# Changing an antibody Fv against a BolA family protein

The target, a BolA family protein from an unclassified Congregibacter: MDAKTVEGMVSDALEGATVNVEGSGANYDITVVSEVFADMRPVRKQQTVYATINEAIASGSIHAVNIRTFTPAEWEEQSA

The starting Fv: VH: QVQLLESGAVLARPGTSVKISCKASGFTSPSRSMHWVKQRPGQGLEWIGGNYQKSGKTMYDPKFQGRVTITADTSTSTVFMELSSLRSEDTAVYYCARITLVYPHYWGQGTLVTVSS VL: DIQMTQSPSSLSASVGDRVTITCKASQDIIFVLSWYQQKPEKAPKSLIYYADVLQDGVPSRFSGSGSGTDYTLTISSLQPEDFATYYCLQYLNTPLTFGGGTKVEIK

Predicted starting complex, target first:
Amino acid sequence: MDAKTVEGMVSDALEGATVNVEGSGANYDITVVSEVFADMRPVRKQQTVYATINEAIASGSIHAVNIRTFTPAEWEEQSA
Amino acid sequence: QVQLLESGAVLARPGTSVKISCKASGFTSPSRSMHWVKQRPGQGLEWIGGNYQKSGKTMYDPKFQGRVTITADTSTSTVFMELSSLRSEDTAVYYCARITLVYPHYWGQGTLVTVSS
Amino acid sequence: DIQMTQSPSSLSASVGDRVTITCKASQDIIFVLSWYQQKPEKAPKSLIYYADVLQDGVPSRFSGSGSGTDYTLTISSLQPEDFATYYCLQYLNTPLTFGGGTKVEIK
Repeated sequence: MDAKTVEGMVSDALEGATVNVEGSGANYDITVVSEVFADMRPVRKQQTVYATINEAIASGSIHAVNIRTFTPAEWEEQSA
Repeated sequence: QVQLLESGAVLARPGTSVKISCKASGFTSPSRSMHWVKQRPGQGLEWIGGNYQKSGKTMYDPKFQGRVTITADTSTSTVFMELSSLRSEDTAVYYCARITLVYPHYWGQGTLVTVSS
Repeated sequence: DIQMTQSPSSLSASVGDRVTITCKASQDIIFVLSWYQQKPEKAPKSLIYYADVLQDGVPSRFSGSGSGTDYTLTISSLQPEDFATYYCLQYLNTPLTFGGGTKVEIK
């Protein structure tokens, strides 16, 4: 599954999010910037992104993912 | 204002088909994550199927065994459910619902389908 | 398929009582659970999505909690307008599956 298809799955579920997906084959690095994470505990942030691609993981189309999540404020602070 | 508006009640004969609609308005992505739910008189809620508009992928509960077809017209923000080979146990209220991962959920008013024996 | 076991199937309580309703999933559903209220001959009304996010316009006496396989709807102080049937739904994986419902009757 190509990285753009994985990006589409995440962005379809998380309206207005900035999504970057890198990788190929079955292994992906996923970065998501969204205000939806603002009030979530760390494990819930990870599981929210997993939920967007859960059926693809279950079917074997995605094998392994590395997920990083940020609010827009956190993203700006990191880039500074 | 967010609204899911379903088509009117239907009286149908056994062995025929019915097609009902659900028009979504007031959503940023009005056709996305639309689902159909059945409720027989005095019974609980039962998922029939749903679609992901952007991927074009539609999923169905196996219990409907090729009798149900869910389609969408994105230009009118309308989803449809067609149920074929009708029988008396198909008499029910059929709801459309918008069911999203982390955003509010909404329900249509329901469409009564009556299959007369 | 994910099975949802909702309990109790019915209950009676007095105005002001704290009411809890539980749903157990046959596998981890990672917060992807919602709660609905349905009154006789009406469409379901959304109360809570993503386990614990209260939908706008829903009174704050309603709350959701849980994780993994176990989820709870709580009504902190039951009101006369809360008599209804309540359903949970897991929407992580297809087929989507509802709990069997809980009918709440006011004494």

The site is mostly helical. The heavy chain meets target Asp12 and the nearby loop residues Leu14 and Glu15. The light chain covers a stretch of the target running from basic Arg44, past Gln47, Thr48 and Ala51, to Asn54 and acidic Glu55.

Binder residues are labelled heavy or light, and numbering is sequential along each chain. All structures and outcomes here come from computation, not experiment. Each trial is compared with the incumbent, the best design so far.

## Trial 1: heavy R32S + R98I

Heavy Arg32 in CDR-H1 grazes target Ser11, Asp12 and Glu15, while heavy Arg98 in CDR-H3 forms a salt bridge with that glutamate. Is replacing them with serine and isoleucine an improvement?

Prediction: No, it is on par, and the starting design stays.

Neither new residue holds a steady target contact. The salt bridge therefore seems dispensable, perhaps because exposed charges are nearly as well satisfied by water.

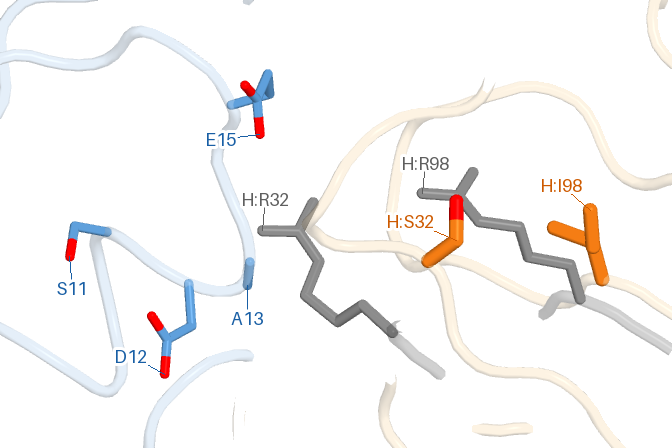
Heavy R32S + R98I near target Asp12 and Glu15, with old side chains gray, new ones orange and target residues blue. The close-ups each come from a single predicted structure, whose polar contacts are dashed; only those that persist from model to model count as bonds in the text.

## Trial 2: heavy R32Y

Heavy Arg32, at the fringe of target Ser11, Asp12 and Glu15, becomes tyrosine. Would this hurt the binder's grip?

Prediction: No, binding should hold steady. The change is not kept.

The tyrosine only brushes target Glu15, and heavy Ser55 gains a hydrogen bond to target Asp12. One marginal side chain appears to have replaced another.

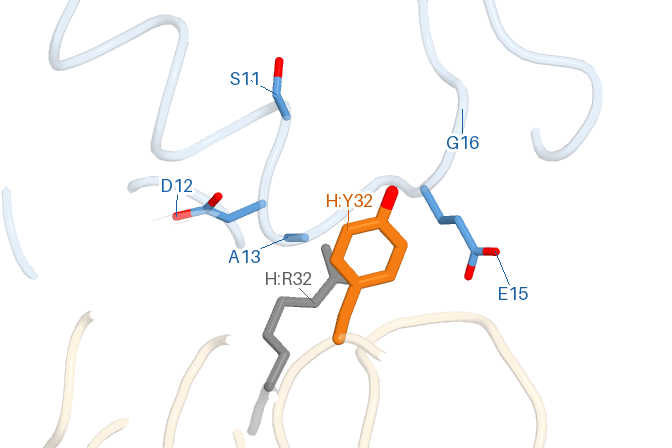
Heavy R32Y beside target Ser11, Asp12 and Glu15.

## Trial 3: heavy R98Y

Tyrosine replaces heavy Arg98, the salt-bridge partner of target Glu15. Is this variant a poorer binder?

Prediction: No, an equivalent one, so the incumbent stays.

Heavy Tyr98 lies against target Glu15 and hydrogen-bonds to it, and heavy Ser33 adds hydrogen bonds to the same residue. Neutral donors can apparently serve this carboxylate about as well as the arginine does.

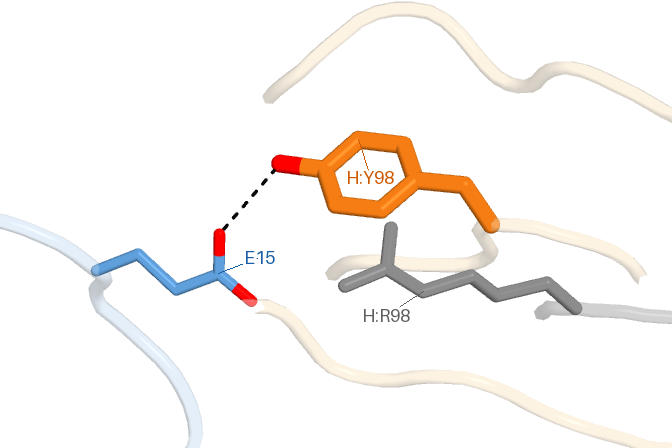
Heavy R98Y with target Glu15.

## Trial 4: heavy Y52K + S55I

Heavy Tyr52 and Ser55 in CDR-H2 have no lasting contact with the target. Is complex formation favoured or disfavoured when they become lysine and isoleucine?

Prediction: Favoured. This variant becomes the incumbent.

Heavy Ile55 rests against target Gly8 and Asp12, and heavy Lys52 just reaches that aspartate. Isoleucine may cover the helix surface that glycine leaves open, while lysine brings a complementary charge. Their contributions cannot be separated here.

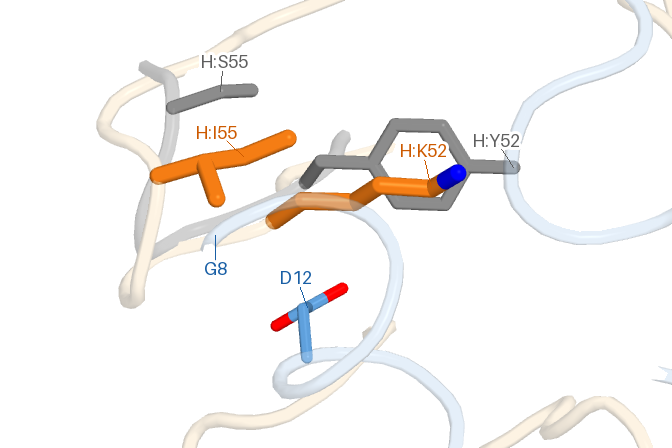
Heavy Y52K + S55I with target Gly8 and Asp12.

## Trial 5: heavy I55Q + light F31L

Heavy Ile55, against target Gly8 and Asp12, becomes glutamine. Light Phe31 in CDR-L1, against target Arg44 and Gln47, becomes leucine. Is this variant predicted to be the better binder?

Prediction: No, it is comparable, and neither change is kept.

Heavy Gln55 only skims target Thr5, while light Leu31 still meets target Arg44. New interactions elsewhere, including a salt bridge from heavy Lys52 to target Glu55, may offset the lost packing.

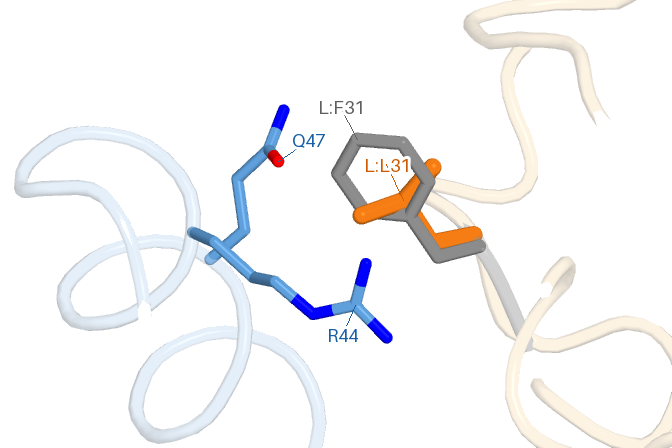
Light F31L with target Arg44 and Gln47.

## Trial 6: light Y50D

Light Tyr50 in CDR-L2 lies against target Arg44 and Thr48. It hydrogen-bonds to the threonine and, through its backbone, to the arginine. Could aspartate here boost affinity?

Prediction: No, binding likely stays level. Tyrosine is retained.

Of these contacts, only the backbone hydrogen bond survives. A negative charge near target Arg44 may compensate, as may new packing of heavy Leu101 on target Thr48 and heavy Val102 on target Leu14.

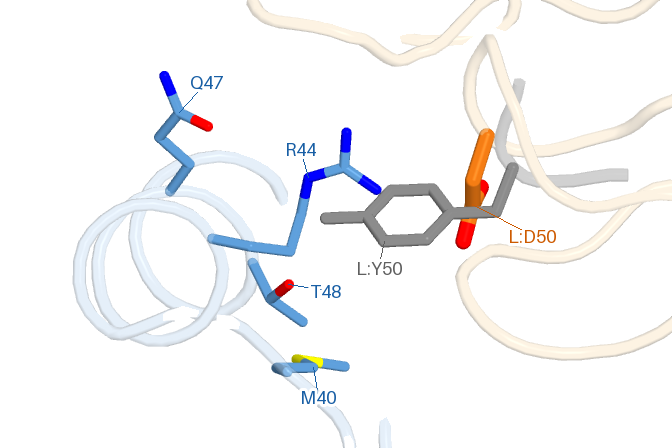
Light Y50D among target Met40, Arg44, Gln47 and Thr48.

## Trial 7: heavy Y103S

Heavy Tyr103 in CDR-H3 covers target Leu14 and Glu15 and hydrogen-bonds to the glutamate's backbone. Is serine an improvement?

Prediction: No, it is a step backward, and the change is dropped.

Heavy Ser103 makes only glancing contact with target Glu15. It keeps a hydroxyl but is probably too short to reach the backbone or shield the leucine as the ring does.

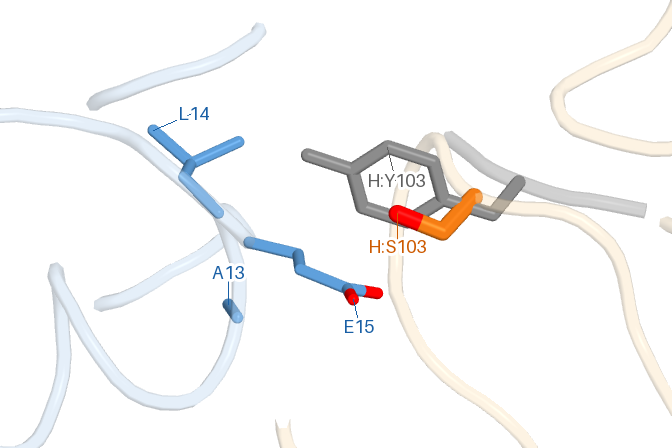
Heavy Y103S with target Ala13, Leu14 and Glu15.

## Trial 8: light Y50D + L92W

Aspartate again replaces light Tyr50 beside target Arg44 and Thr48. Tryptophan replaces light Leu92 in CDR-L3, which sits on target Ala51 and Asn54. Would the pair hurt the binder's grip?

Prediction: Yes, it would weaken binding. The incumbent stays.

Light Asp50 keeps only its backbone bond. Light Trp92 retains the leucine's partners, reaches target Tyr50 and adds a backbone hydrogen bond to target Asn54, but light Ile30 loses target Ala51. Since light Y50D alone is neutral, the tryptophan or the combination is the likely cause, possibly through crowding.

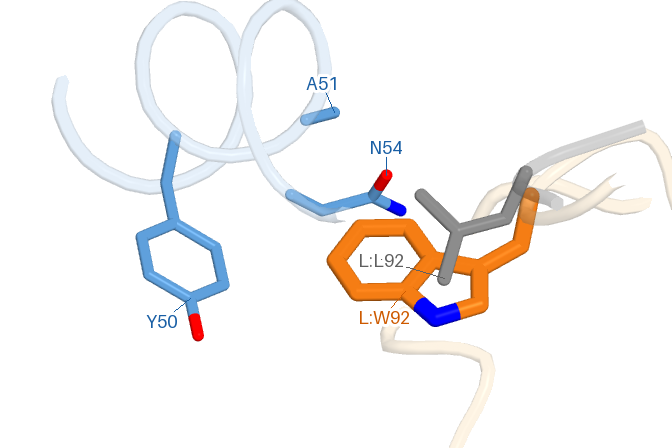
Light L92W with target Tyr50, Ala51 and Asn54.

## Trial 9: light Y50R

Light Tyr50, in contact with target Arg44 and Thr48, now becomes arginine. Is this variant a poorer binder?

Prediction: Yes, a poorer binder, and it is set aside.

Like aspartate, arginine preserves only the backbone hydrogen bond to target Arg44. Losing the ring is thus unlikely to be the whole explanation. Repulsion between neighbouring positive charges would account for the difference.

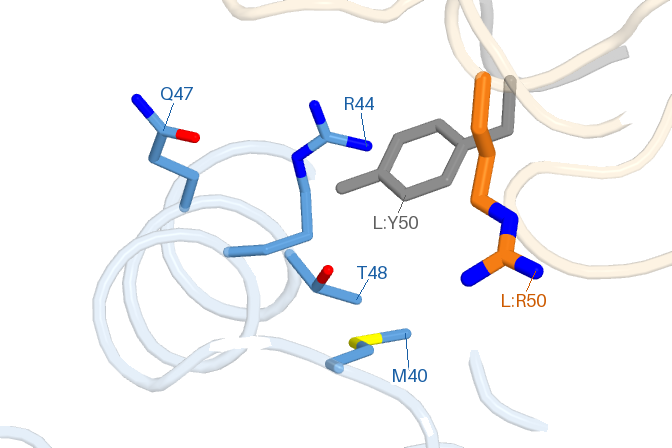
Light Y50R among target Met40, Arg44, Gln47 and Thr48.

## Trial 10: heavy S31L + light T94R

Heavy Ser31 in CDR-H1, with no stable target contact, becomes leucine. Light Thr94 in CDR-L3, hydrogen-bonded to target Glu55 through both backbone and side chain, becomes arginine. Is complex formation favoured or disfavoured?

Prediction: Favoured. Both changes enter the incumbent.

Light Arg94 keeps the backbone bond, lies along target Glu55 and forms a salt bridge with it. Heavy Leu31 remains unengaged. The charge pair is the likelier explanation, though neither change is tested alone.

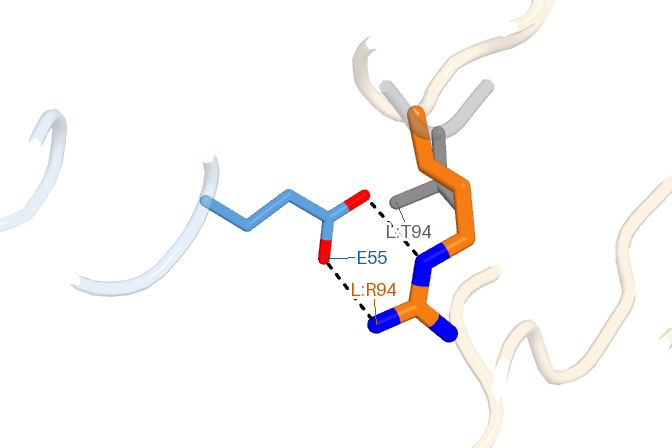
Light T94R with target Glu55.

## Trial 11: light V53Y

Light Val53 in CDR-L2 makes no consistent contact with the target. Is the tyrosine variant predicted to be the better binder?

Prediction: Yes, it is better, and the change is carried forward.

Light Tyr53 brushes target Val36, Met40 and Arg44. The larger ring may shelter this partly hydrophobic edge, although such faint contacts do not fully explain the gain.

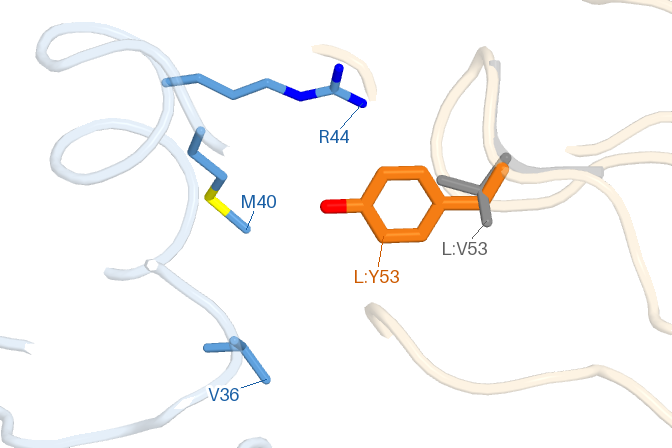
Light V53Y with target Val36, Met40 and Arg44.

## Trial 12: heavy V102H + light Y50D

Heavy Val102 in CDR-H3, grazing target Leu14, Val36 and Thr48, becomes histidine. Light Tyr50, bonded to target Arg44 and Thr48, becomes aspartate. Could these changes boost affinity?

Prediction: No, they likely reduce it. Neither is kept.

Heavy His102 presses against target Leu14 and Thr48 and hydrogen-bonds to the threonine's backbone, while light Asp50 retains just its backbone bond. Burying a polar ring may cost more than those contacts return. However, light Y50D is tested alone only in an earlier incumbent, so the cause remains uncertain.

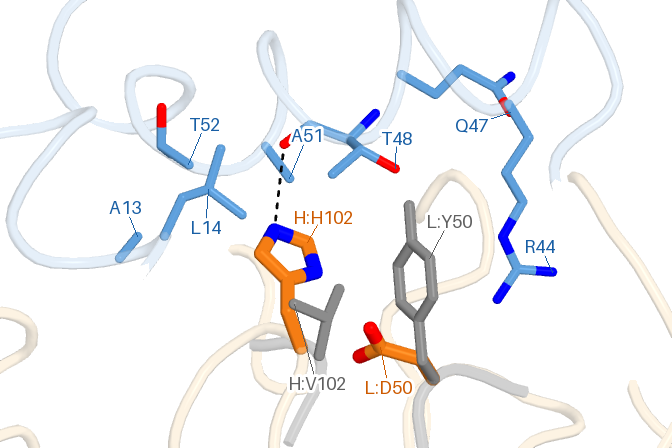
Heavy V102H + light Y50D with target Leu14, Arg44 and Thr48.

## Trial 13: heavy I55D + light Y50L

Heavy Ile55, now only skimming target Gly8, becomes aspartate. Leucine replaces light Tyr50 beside target Arg44 and Thr48. Is this an improvement over the incumbent?

Prediction: No, it is a step backward, and the incumbent stays.

Heavy Asp55 finds no steady partner, and light Leu50 holds only the backbone bond to target Arg44. An acid near target Asp12 may be repelled, and leucine offers neither tyrosine's hydroxyl nor a compensating charge. Either change could be responsible.

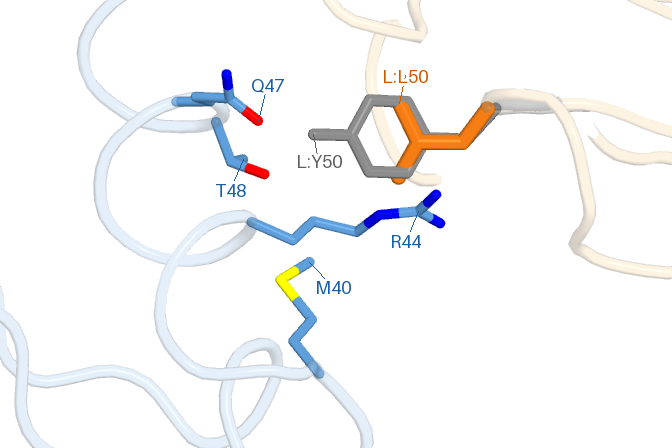
Light Y50L among target Met40, Arg44, Gln47 and Thr48.

## Trial 14: heavy R32N + light I30T

In this incumbent, heavy Arg32 forms salt bridges with target Asp12 and Glu15 and hydrogen-bonds to the aspartate's backbone. Light Ile30 in CDR-L1 rests on target Gln47 and Ala51. Would asparagine and threonine in their places hurt the grip?

Prediction: No, binding should hold steady. The incumbent is unchanged.

Heavy Asn32 keeps only the bond to the target backbone, and light Thr30 keeps target Gln47. Heavy Ile55 gains contacts with target Met9 and Asp12, which may balance the missing salt bridges.

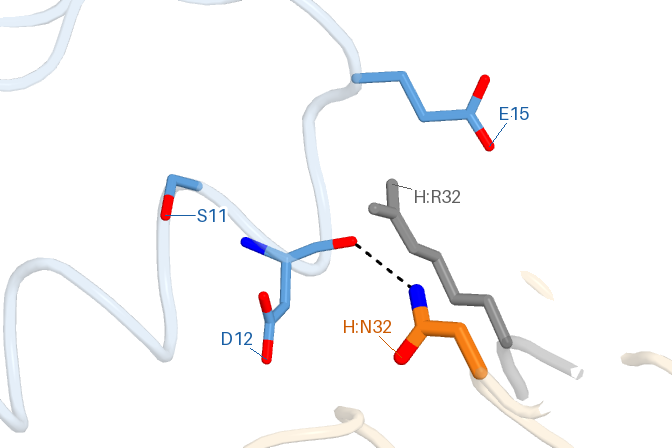
Heavy R32N with target Ser11, Asp12 and Glu15.

## Trial 15: light F31N + N93D

Light Phe31, against target Arg44, becomes asparagine. Light Asn93 in CDR-L3, which hydrogen-bonds to target Asn54 and touches target Glu55, becomes aspartate. Is this variant a poorer binder?

Prediction: No, an equivalent one. It is not carried forward.

Light Asn31 trades the packing for a hydrogen bond to target Gln47. Light Asp93 preserves the old contacts and bonds to the backbone of target Glu55, but brings like charges together. The gains and costs plausibly cancel.

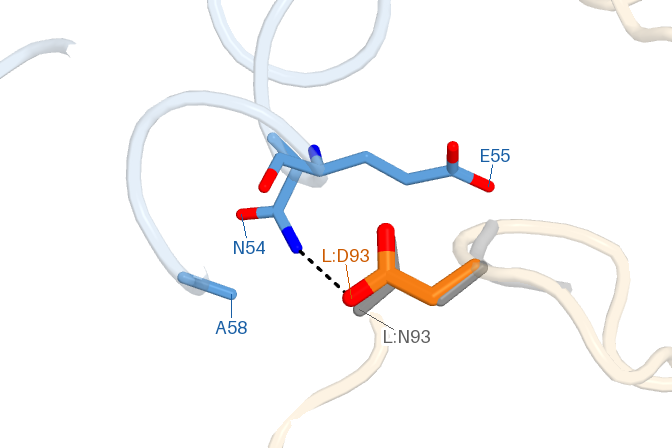
Light N93D with target Asn54, Glu55 and Ala58.

## Trial 16: light Y50L + A51Y

Light Tyr50, bonded to target Arg44 and Thr48, becomes leucine. Its neighbour light Ala51, which just reaches that arginine, becomes tyrosine. Is complex formation favoured or disfavoured?

Prediction: Strongly disfavoured. The incumbent stays.

Light Tyr51 and Tyr53 both lean on target Arg44, but light Leu50 scarcely meets it. The backbone hydrogen bond, preserved in every other variant at this position, is gone. The added ring may displace the loop, although the two changes cannot be judged separately.

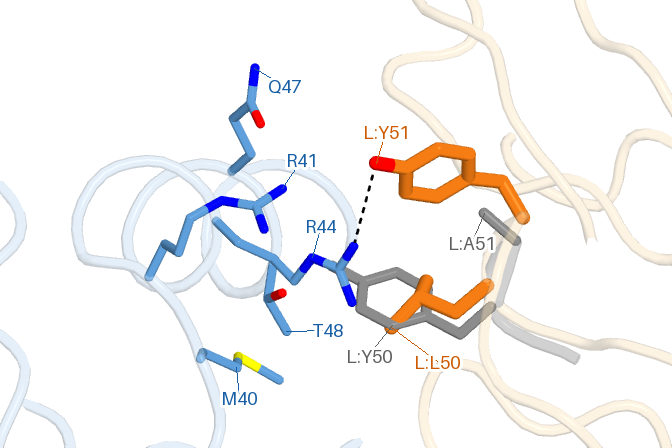
Light Y50L + A51Y with target Met40, Arg44 and Thr48.

## The final design

The best design comes from trial 11 and is predicted to bind far better than the start. It carries heavy S31L + Y52K + S55I and light V53Y + T94R.

Its sequence: VH: QVQLLESGAVLARPGTSVKISCKASGFTSPLRSMHWVKQRPGQGLEWIGGNKQKIGKTMYDPKFQGRVTITADTSTSTVFMELSSLRSEDTAVYYCARITLVYPHYWGQGTLVTVSS VL: DIQMTQSPSSLSASVGDRVTITCKASQDIIFVLSWYQQKPEKAPKSLIYYADYLQDGVPSRFSGSGSGTDYTLTISSLQPEDFATYYCLQYLNRPLTFGGGTKVEIK

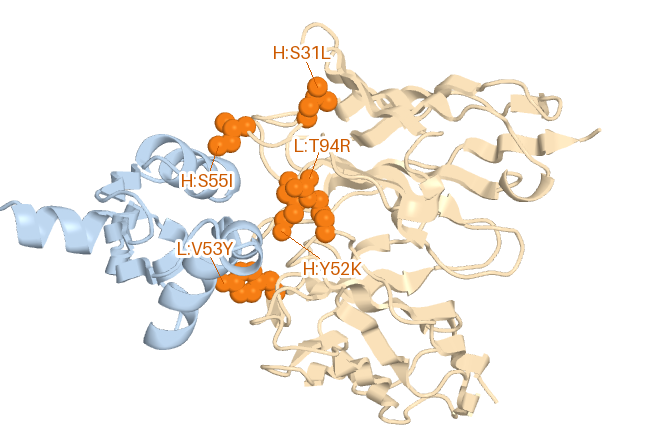
The final complex, with the target pale blue, the binder pale orange and side chains that differ from the start as orange spheres.

## What this target wants

On the heavy chain, the predictions favour a large aromatic side chain with a hydrogen-bond donor at 103, over target Leu14 and Glu15. Near target Asp12 they favour heavy Lys52 and Ile55 as a pair. Salt bridges from heavy 32 and 98 appear replaceable.

On the light chain, they favour keeping the backbone of position 50 bonded to target Arg44, with tyrosine or aspartate there and tyrosine at 53. Light Asp52, never varied, supplies a salt bridge to the same arginine. Light Leu92 covers target Ala51 and Asn54, a polar residue at light 93 bonds to that asparagine, and light Arg94, favoured together with heavy Leu31, complements target Glu55.

The predictions argue against serine at heavy 103 and arginine at light 50. With less certainty, because they occur only in pairs, they also discourage aspartate at heavy 55, histidine at heavy 102, leucine at light 50 and bulky rings at light 51 or 92. Extra contacts alone do not ensure better predicted binding.